Designing a minibinder against a Chitinophagaceae LEA-2 domain protein

How does a small helical protein cover a broad, greasy surface without burying polar groups that have no partner? That is the problem posed by this site on a late embryogenesis abundant protein LEA-2 subgroup domain-containing protein from unclassified Chitinophagaceae. Its strands and helices display many hydrophobic side chains, interspersed with lysines and bordered by a loop. All structures and binding outcomes here are computed, and none has been tested by experiment.

Target sequence: MKARLFYLICLLVSVIHLHSCRSFKEPDFMRVDNIQLYKLGMKESTLSLNLYYFNPNNSKLKLKEVKGNAWLEGNFLGSFSMDTLIHIPAKDSFYLPVKLKVNMSKLLKNSFAALLGNEVILKVKGIAKVGKSFVYINYNINYEGKQNIAALLK

Starting binder, 88 residues: DPSSSSFRSSVSKELEKIAKKSGNKLILELADAVKNNDDDKIKEVDKKLDKEYDENSKKKGDDDFSEGERDFLEFLLKLLISFLFSSN

A model of the two together, with the target as the first chain:
Amino acid sequence: MKARLFYLICLLVSVIHLHSCRSFKEPDFMRVDNIQLYKLGMKESTLSLNLYYFNPNNSKLKLKEVKGNAWLEGNFLGSFSMDTLIHIPAKDSFYLPVKLKVNMSKLLKNSFAALLGNEVILKVKGIAKVGKSFVYINYNINYEGKQNIAALLK
Amino acid sequence: DPSSSSFRSSVSKELEKIAKKSGNKLILELADAVKNNDDDKIKEVDKKLDKEYDENSKKKGDDDFSEGERDFLEFLLKLLISFLFSSN
């Protein structure tokens, strides 16, 4: 199971289970694009990107805010945020406009051994505000797992 | 992993371009280590590059980079994005 994007999807799953959702399926990651670098710094670099997903479920949701931090092998990697209201349509695609702040010194310290296919422990902690109808619920993002990036430069 | 050697070859080629443009021998060492699948050498060079870039940022400021340094760091961010948002 590919788990790095798992936490945002888990929050969606939890909301949908309110009424006997026996067939709920995780949104399918499609691609990342529109990567824009706004600032390059050794202590902090900032960039934005769009994450594209397909929602295979009959349920629609709103996503109001996502924020959190990530660690690679226990070293702070950076933070992510999204505070644009996103409508997640049933049986359709959607995208998440995400901002990243990355500590380049910490990234460089461990980067090529980790990023070139060694197993590493990725930890992610954060909060997402998910809505159904007029109610928003805060969901805690808390992920820790091994990742391998046998990465596919396409 | 059918693209492992192809992926590493591609990374090594990009690192060689960056090394030639910047004149940075450590980046060239990294490119060679990647090409040869020498993970111990990759870890060694990673640490040396981190030290070099941290020291340079203290002297010049956090956001003052030569073109070679900028190219290298942008490539590193590209690898991070690939890592965080795996494509199938």

The binder's helix 4 lies across the target's strands and helices. Helix 3 runs beside the target's helical stretch from S105 to A113, and the loop between these two binder helices meets the target loop from L40 to E44. Every mutation is in the binder, and target residues are labelled as such. Each candidate is compared with the incumbent, the best design so far, which stays in place unless beaten.

Does L84Q help or harm binding? Prediction: it harms it greatly. L84, in helix 4, only grazes target R4, L5 and L122, yet with glutamine there the binder cannot be placed reliably. No new contacts can be read, but a polar amide may be costly in these largely hydrophobic surroundings.

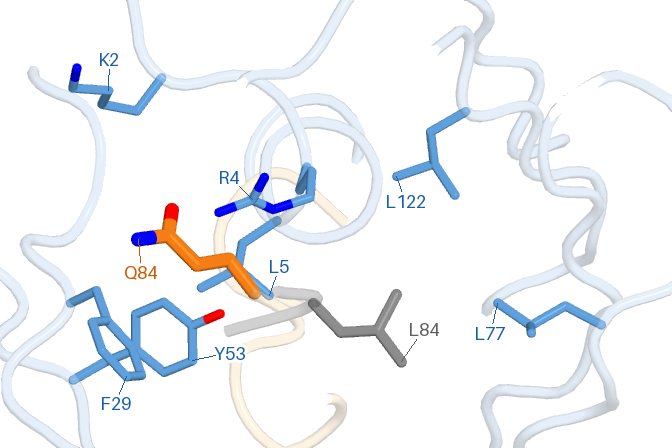
L84Q, laid onto the earlier pose near target R4, L5 and L122, with the old side chain gray, the new one orange and target residues blue. Here and below, any dashes link polar atoms that lie close in one sampled model; the description keeps to bonds found in a majority of the models.

Is the F85V candidate a poorer binder than the incumbent? Prediction: yes, a poorer binder. At the end of helix 4, F85 reaches target L5, F29, L49 and L51. Valine meets only target V32, and the binder settles into a different position. The short side chain probably cannot span the patch that the ring covers.

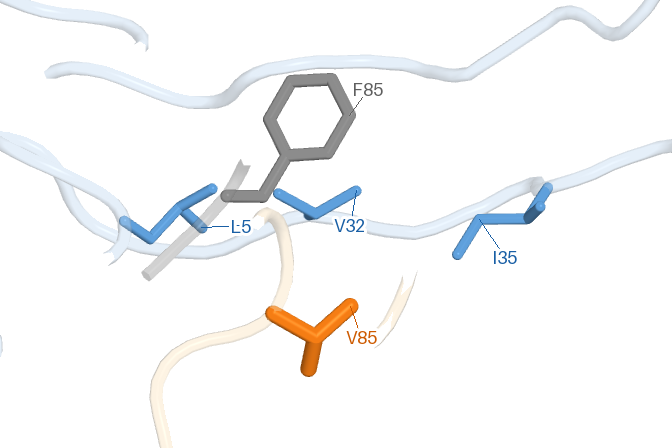
F85V near target L5, V32 and I35, with the old binder laid onto the new pose.

If the incumbent acquires F65Y, which way does binding move? Prediction: downward, most likely. F65, in the binder's loop, rests against target L40, G41 and M42, whereas tyrosine keeps only the methionine. The added hydroxyl may make the ring harder to seat against this mostly nonpolar stretch.

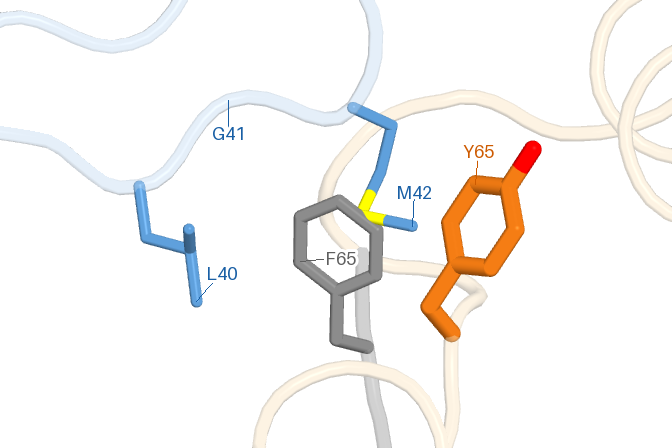
F65Y beside target L40, G41 and M42.

Would F65I count as an affinity-maturing mutation? Prediction: no, affinity stays about flat. Isoleucine retains the contacts with target L40, G41 and M42. A nonpolar side chain seems sufficient here, with no need for an aromatic ring. The starting design remains the incumbent.

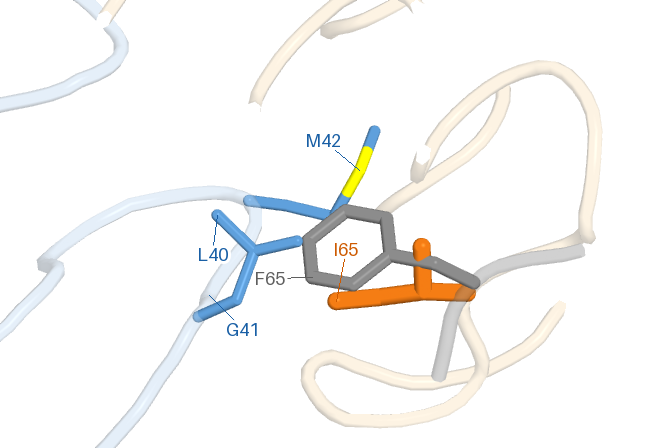
F65I beside target L40, G41 and M42.

Is V11T+L49Q+F75Y+L84I better, worse or a tie? Prediction: far worse. In the incumbent, V11 touches target L116, L49 touches target L108, F75 touches target F112, and L84 sits near target L122. The candidate yields no trustworthy complex. Three of its mutations add polar groups at hydrophobic contacts, a plausible cost, but none can be blamed individually.

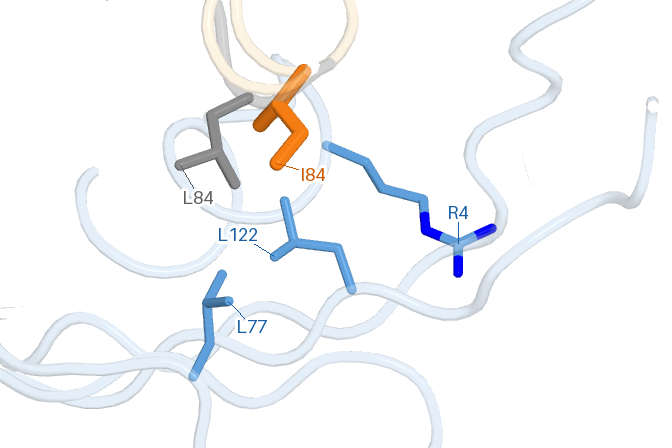
The L84I mutation of this candidate, with target R4, L77 and L122.

Might K43R+D63E+R70K+L73V make this a weaker binder? Prediction: yes, weaker. R43 still meets target A113, K70 still meets target L40, and E63 finds no lasting partner. In helix 4, V73 keeps target M42 and M104 but lets go of target L40. The binder's D62 also loses a backbone hydrogen bond to target M42. Looser contact with the target loop may be responsible, although no single mutation is isolated.

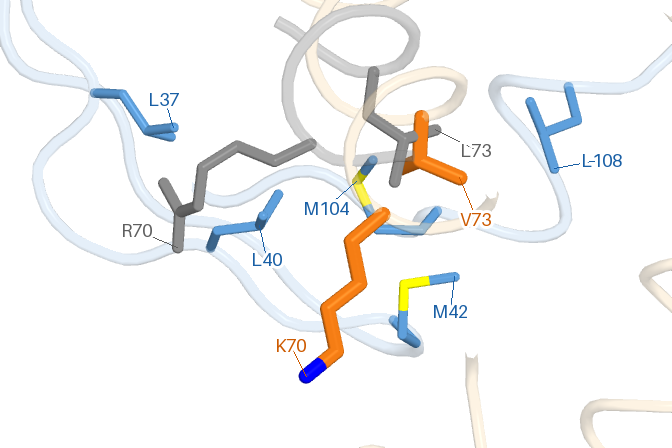
L73V and R70K near target L40, M42 and M104.

Plainly put, does D63R help or harm? Prediction: it harms binding badly. The loop residue D63 only brushes target L40 and G41, and arginine makes no persistent contact. Its neighbor D62 loses hydrogen bonds to the backbone of target M42 and K43. A positive charge may be unwelcome near target K39 and K43, disturbing the loop around it.

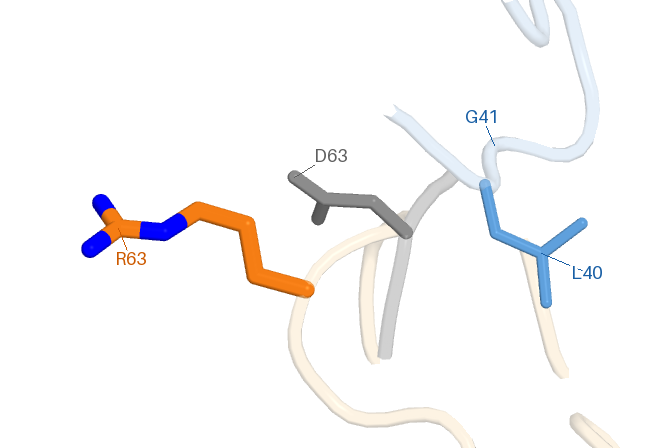
D63R near target L40 and G41.

Does I42T+D50A+F65P+S86G give a poorer binder than the incumbent? Prediction: no, a better one. In helix 3, T42 keeps target F112 and A113, while A50 gives up a hydrogen bond to target S105 but stays against target L108 and K109. P65 keeps target L40 and M42. G86 loses serine's hydrogen bond to target R4, and D63 gains a salt bridge with target K39.

Removing a charge beside a target leucine could help, as could stiffening the loop with proline, but the credit cannot be divided. All four mutations are carried forward in the new incumbent.

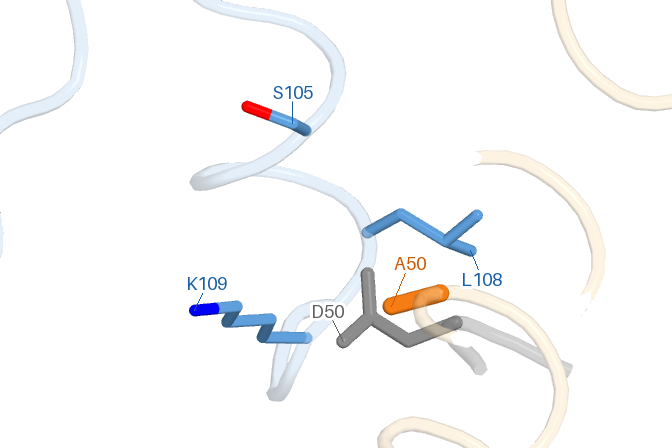
The D50A mutation of this candidate, with target S105, L108 and K109.

Suppose the incumbent acquires L84F: where does binding go? Prediction: most likely down. L84 now rests against target L122, and phenylalanine adds target L77. The extra contact does not explain the loss. Taken with L84Q, the result suggests that this position is sensitive to shape as well as polarity.

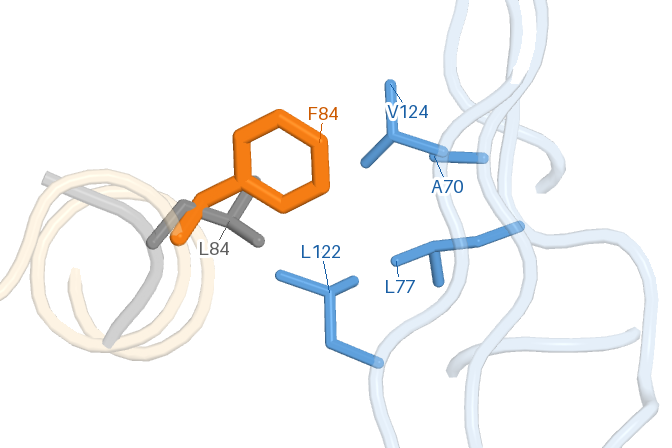
L84F among target A70, L77, L122 and V124.

Does D64E mature affinity? Prediction: no, it is essentially unchanged. Either acid at this loop position makes only glancing contact with target M42. The charge is the same and the extra methylene finds nothing to hold, so D64 stays.

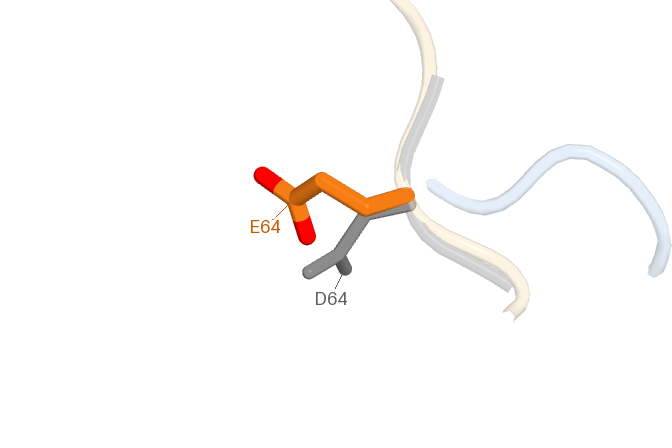
D64E, with no target residue close enough to be drawn.

Which tag fits S82F: better, worse or tie? Prediction: better. S82, in helix 4, hardly reaches target L152. Phenylalanine extends to target I149 and L153, probably covering hydrophobic helix surface that serine leaves unused. S82F joins the incumbent.

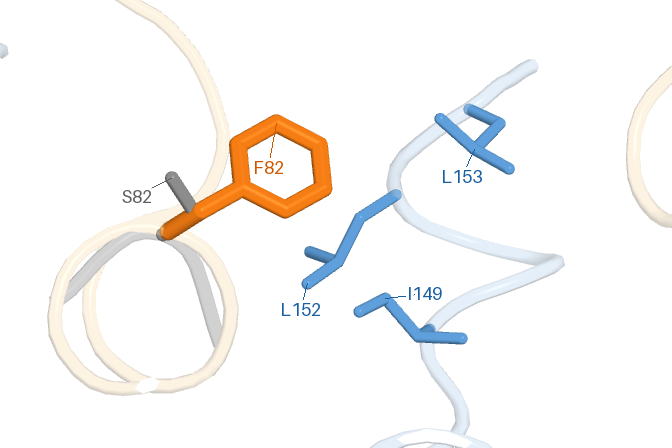
S82F beside target I149, L152 and L153.

Could D46S leave the binder weaker? Prediction: not weaker; much stronger, in fact. D46, in helix 3, lies against target N110 and F112 and hydrogen-bonds to the backbone of target S111, F112 and A113. Serine instead bonds to the backbone of target L108 and nestles against target L108 and F112. Nearby, the binder's K47 gains contact with target K109, and D54 regains a hydrogen bond to target S105.

A small, neutral hydroxyl may let the helices sit together without the cost of burying a carboxylate, even though it bonds to less of the backbone. D46S is carried forward.

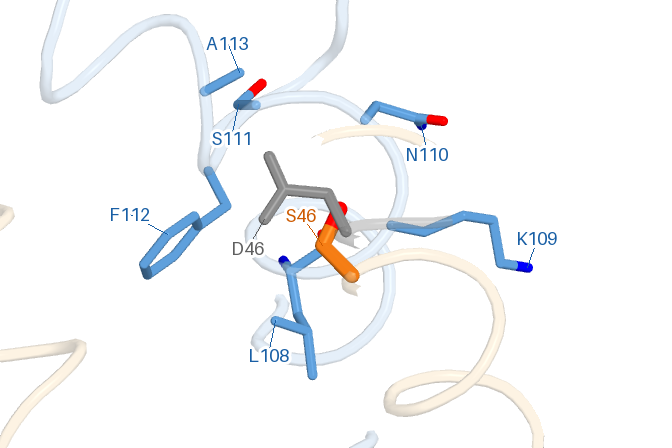
D46S against the target stretch from L108 to A113.

Is A50E+L79I+F82S+L84F a help or a harm to binding? Prediction: a harm. E50 adds contact with target S105, I79 loses target L116, S82 gives up target I149 and L153, and F84 again adds target L77. S46 also loses its backbone hydrogen bond. The candidate undoes the favorable S82F and repeats the unfavorable L84F, so it says little about A50E or L79I alone.

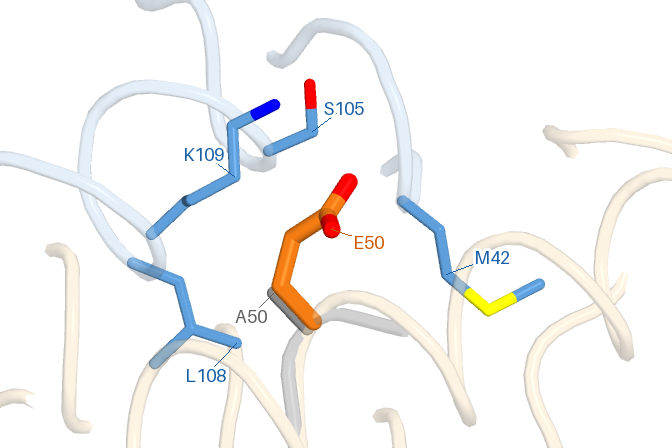
The A50E mutation of this candidate, with target M42, S105, L108 and K109.

Is A50V a poorer binder than the incumbent? Prediction: yes, far poorer. Valine keeps alanine's contacts with target L108 and K109 and adds target F112, but the whole binder moves. Its F7, V11 and V34 all lose target L116. A side chain that branches so near the backbone probably acts as a wedge between closely fitted helices.

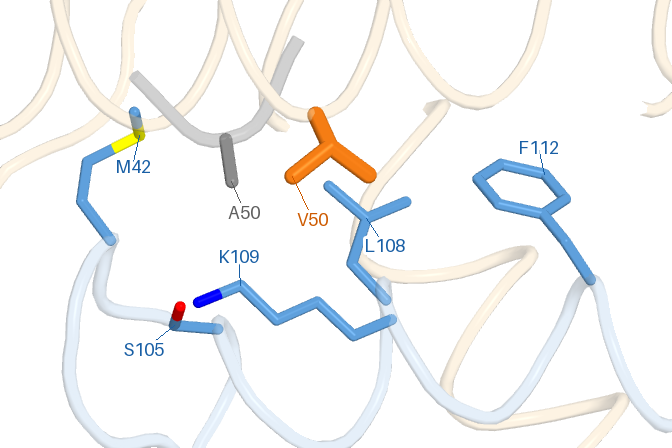
A50V with target S105, L108, K109 and F112.

With L73H added to the incumbent, which way would binding move? Prediction: probably downward. Histidine touches the same target residues as leucine, L40, M42 and M104, while S46 loses its hydrogen bond to target L108. A flat, polar ring presumably suits this leucine and methionine cluster less well than a flexible hydrocarbon chain.

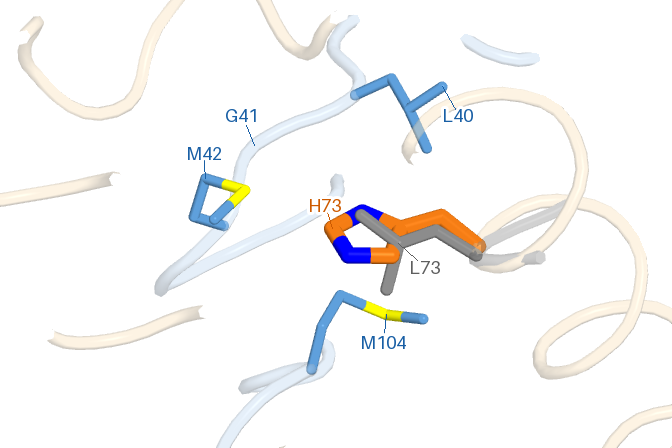
L73H among target L40, G41, M42 and M104.

Would D63Q be considered affinity-maturing? Prediction: no, affinity holds roughly level. In this incumbent, D63 hydrogen-bonds to the backbone of target M42, K43 and E44, whereas glutamine has no stable contact. Those bonds apparently add little overall, perhaps because water can replace them. Set beside D63R, tried on the starting design, this suggests that avoiding a positive charge matters more than keeping a negative one. D63 stays.

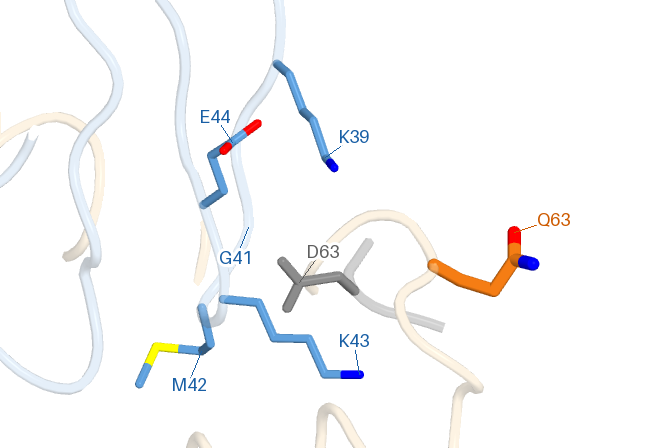
D63Q beside target K39, G41, M42, K43 and E44.

Better, worse or tie for F85L? Prediction: worse. F85 now touches target L51 and makes a backbone hydrogen bond to target R4. Leucine loses both and meets target I35 instead. As with valine, a smaller aliphatic side chain seems unable to stand in for the ring on the target's strands.

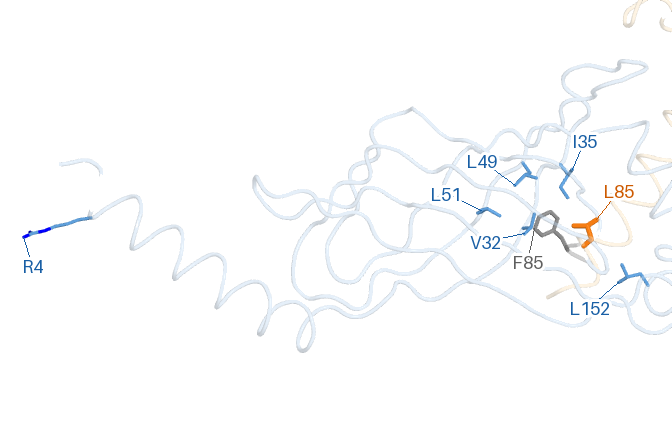
F85L near target R4, I35, L49 and L51.

Might S46R weaken binding? Prediction: yes, severely. Arginine keeps serine's contacts and adds a hydrogen bond to the backbone of target K109. However, the binder's T42 and K43 lose target A113, and K47 loses target K109. The long, charged side chain probably pushes helix 3 away, which agrees with serine outperforming aspartate here.

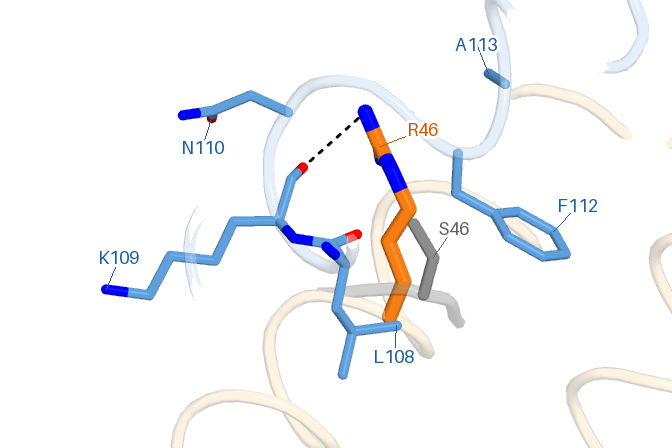
S46R with target L108, K109, F112 and A113.

The best design overall carries I42T+D46S+D50A+F65P+S82F+S86G. It is predicted to bind far better than the starting design, and its interface is modelled with confidence.

Final binder: DPSSSSFRSSVSKELEKIAKKSGNKLILELADAVKNNDDDKTKEVSKKLAKEYDENSKKKGDDDPSEGERDFLEFLLKLLIFFLFGSN

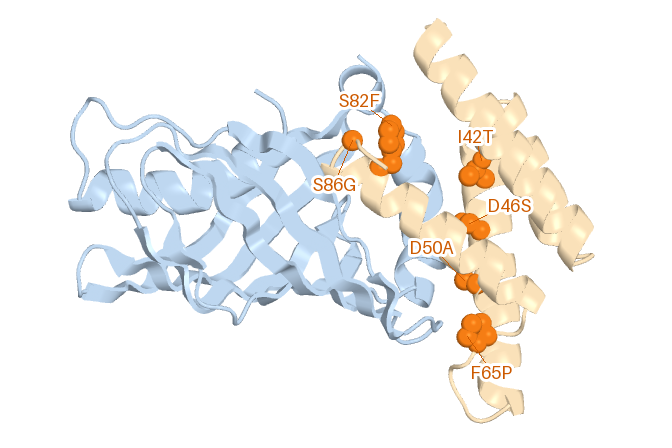
The whole final complex, with the target pale blue, the binder pale orange and the side chains that differ from the start as orange spheres.

The predictions favor a binder whose helix 4 supplies a broad hydrophobic face. Binder L76, L77, L79, L80, I81 and F83 form much of it, though none is tested alone. Leucine is preferred at 73, against target L40, M42 and M104, and at 84, against target L122. Phenylalanine is preferred at 82, to reach target I149 and L153, and at 85, to reach the strand surface around target L51.

Along helix 3, facing target L108, K109 and F112, the predictions favor small, uncharged side chains: serine at 46 and alanine at 50. The binder's loop is more tolerant, accepting phenylalanine, isoleucine or, alongside other mutations, proline at 65, aspartate or glutamine at 63, and either acid at 64. The predictions disfavor charge or bulk at 46, valine at 50, arginine at 63, polar groups at 65, 73 and 84, a ring at 84, and smaller side chains at 85. On this target, a side chain that fits its space tends to be favored over one that merely touches more.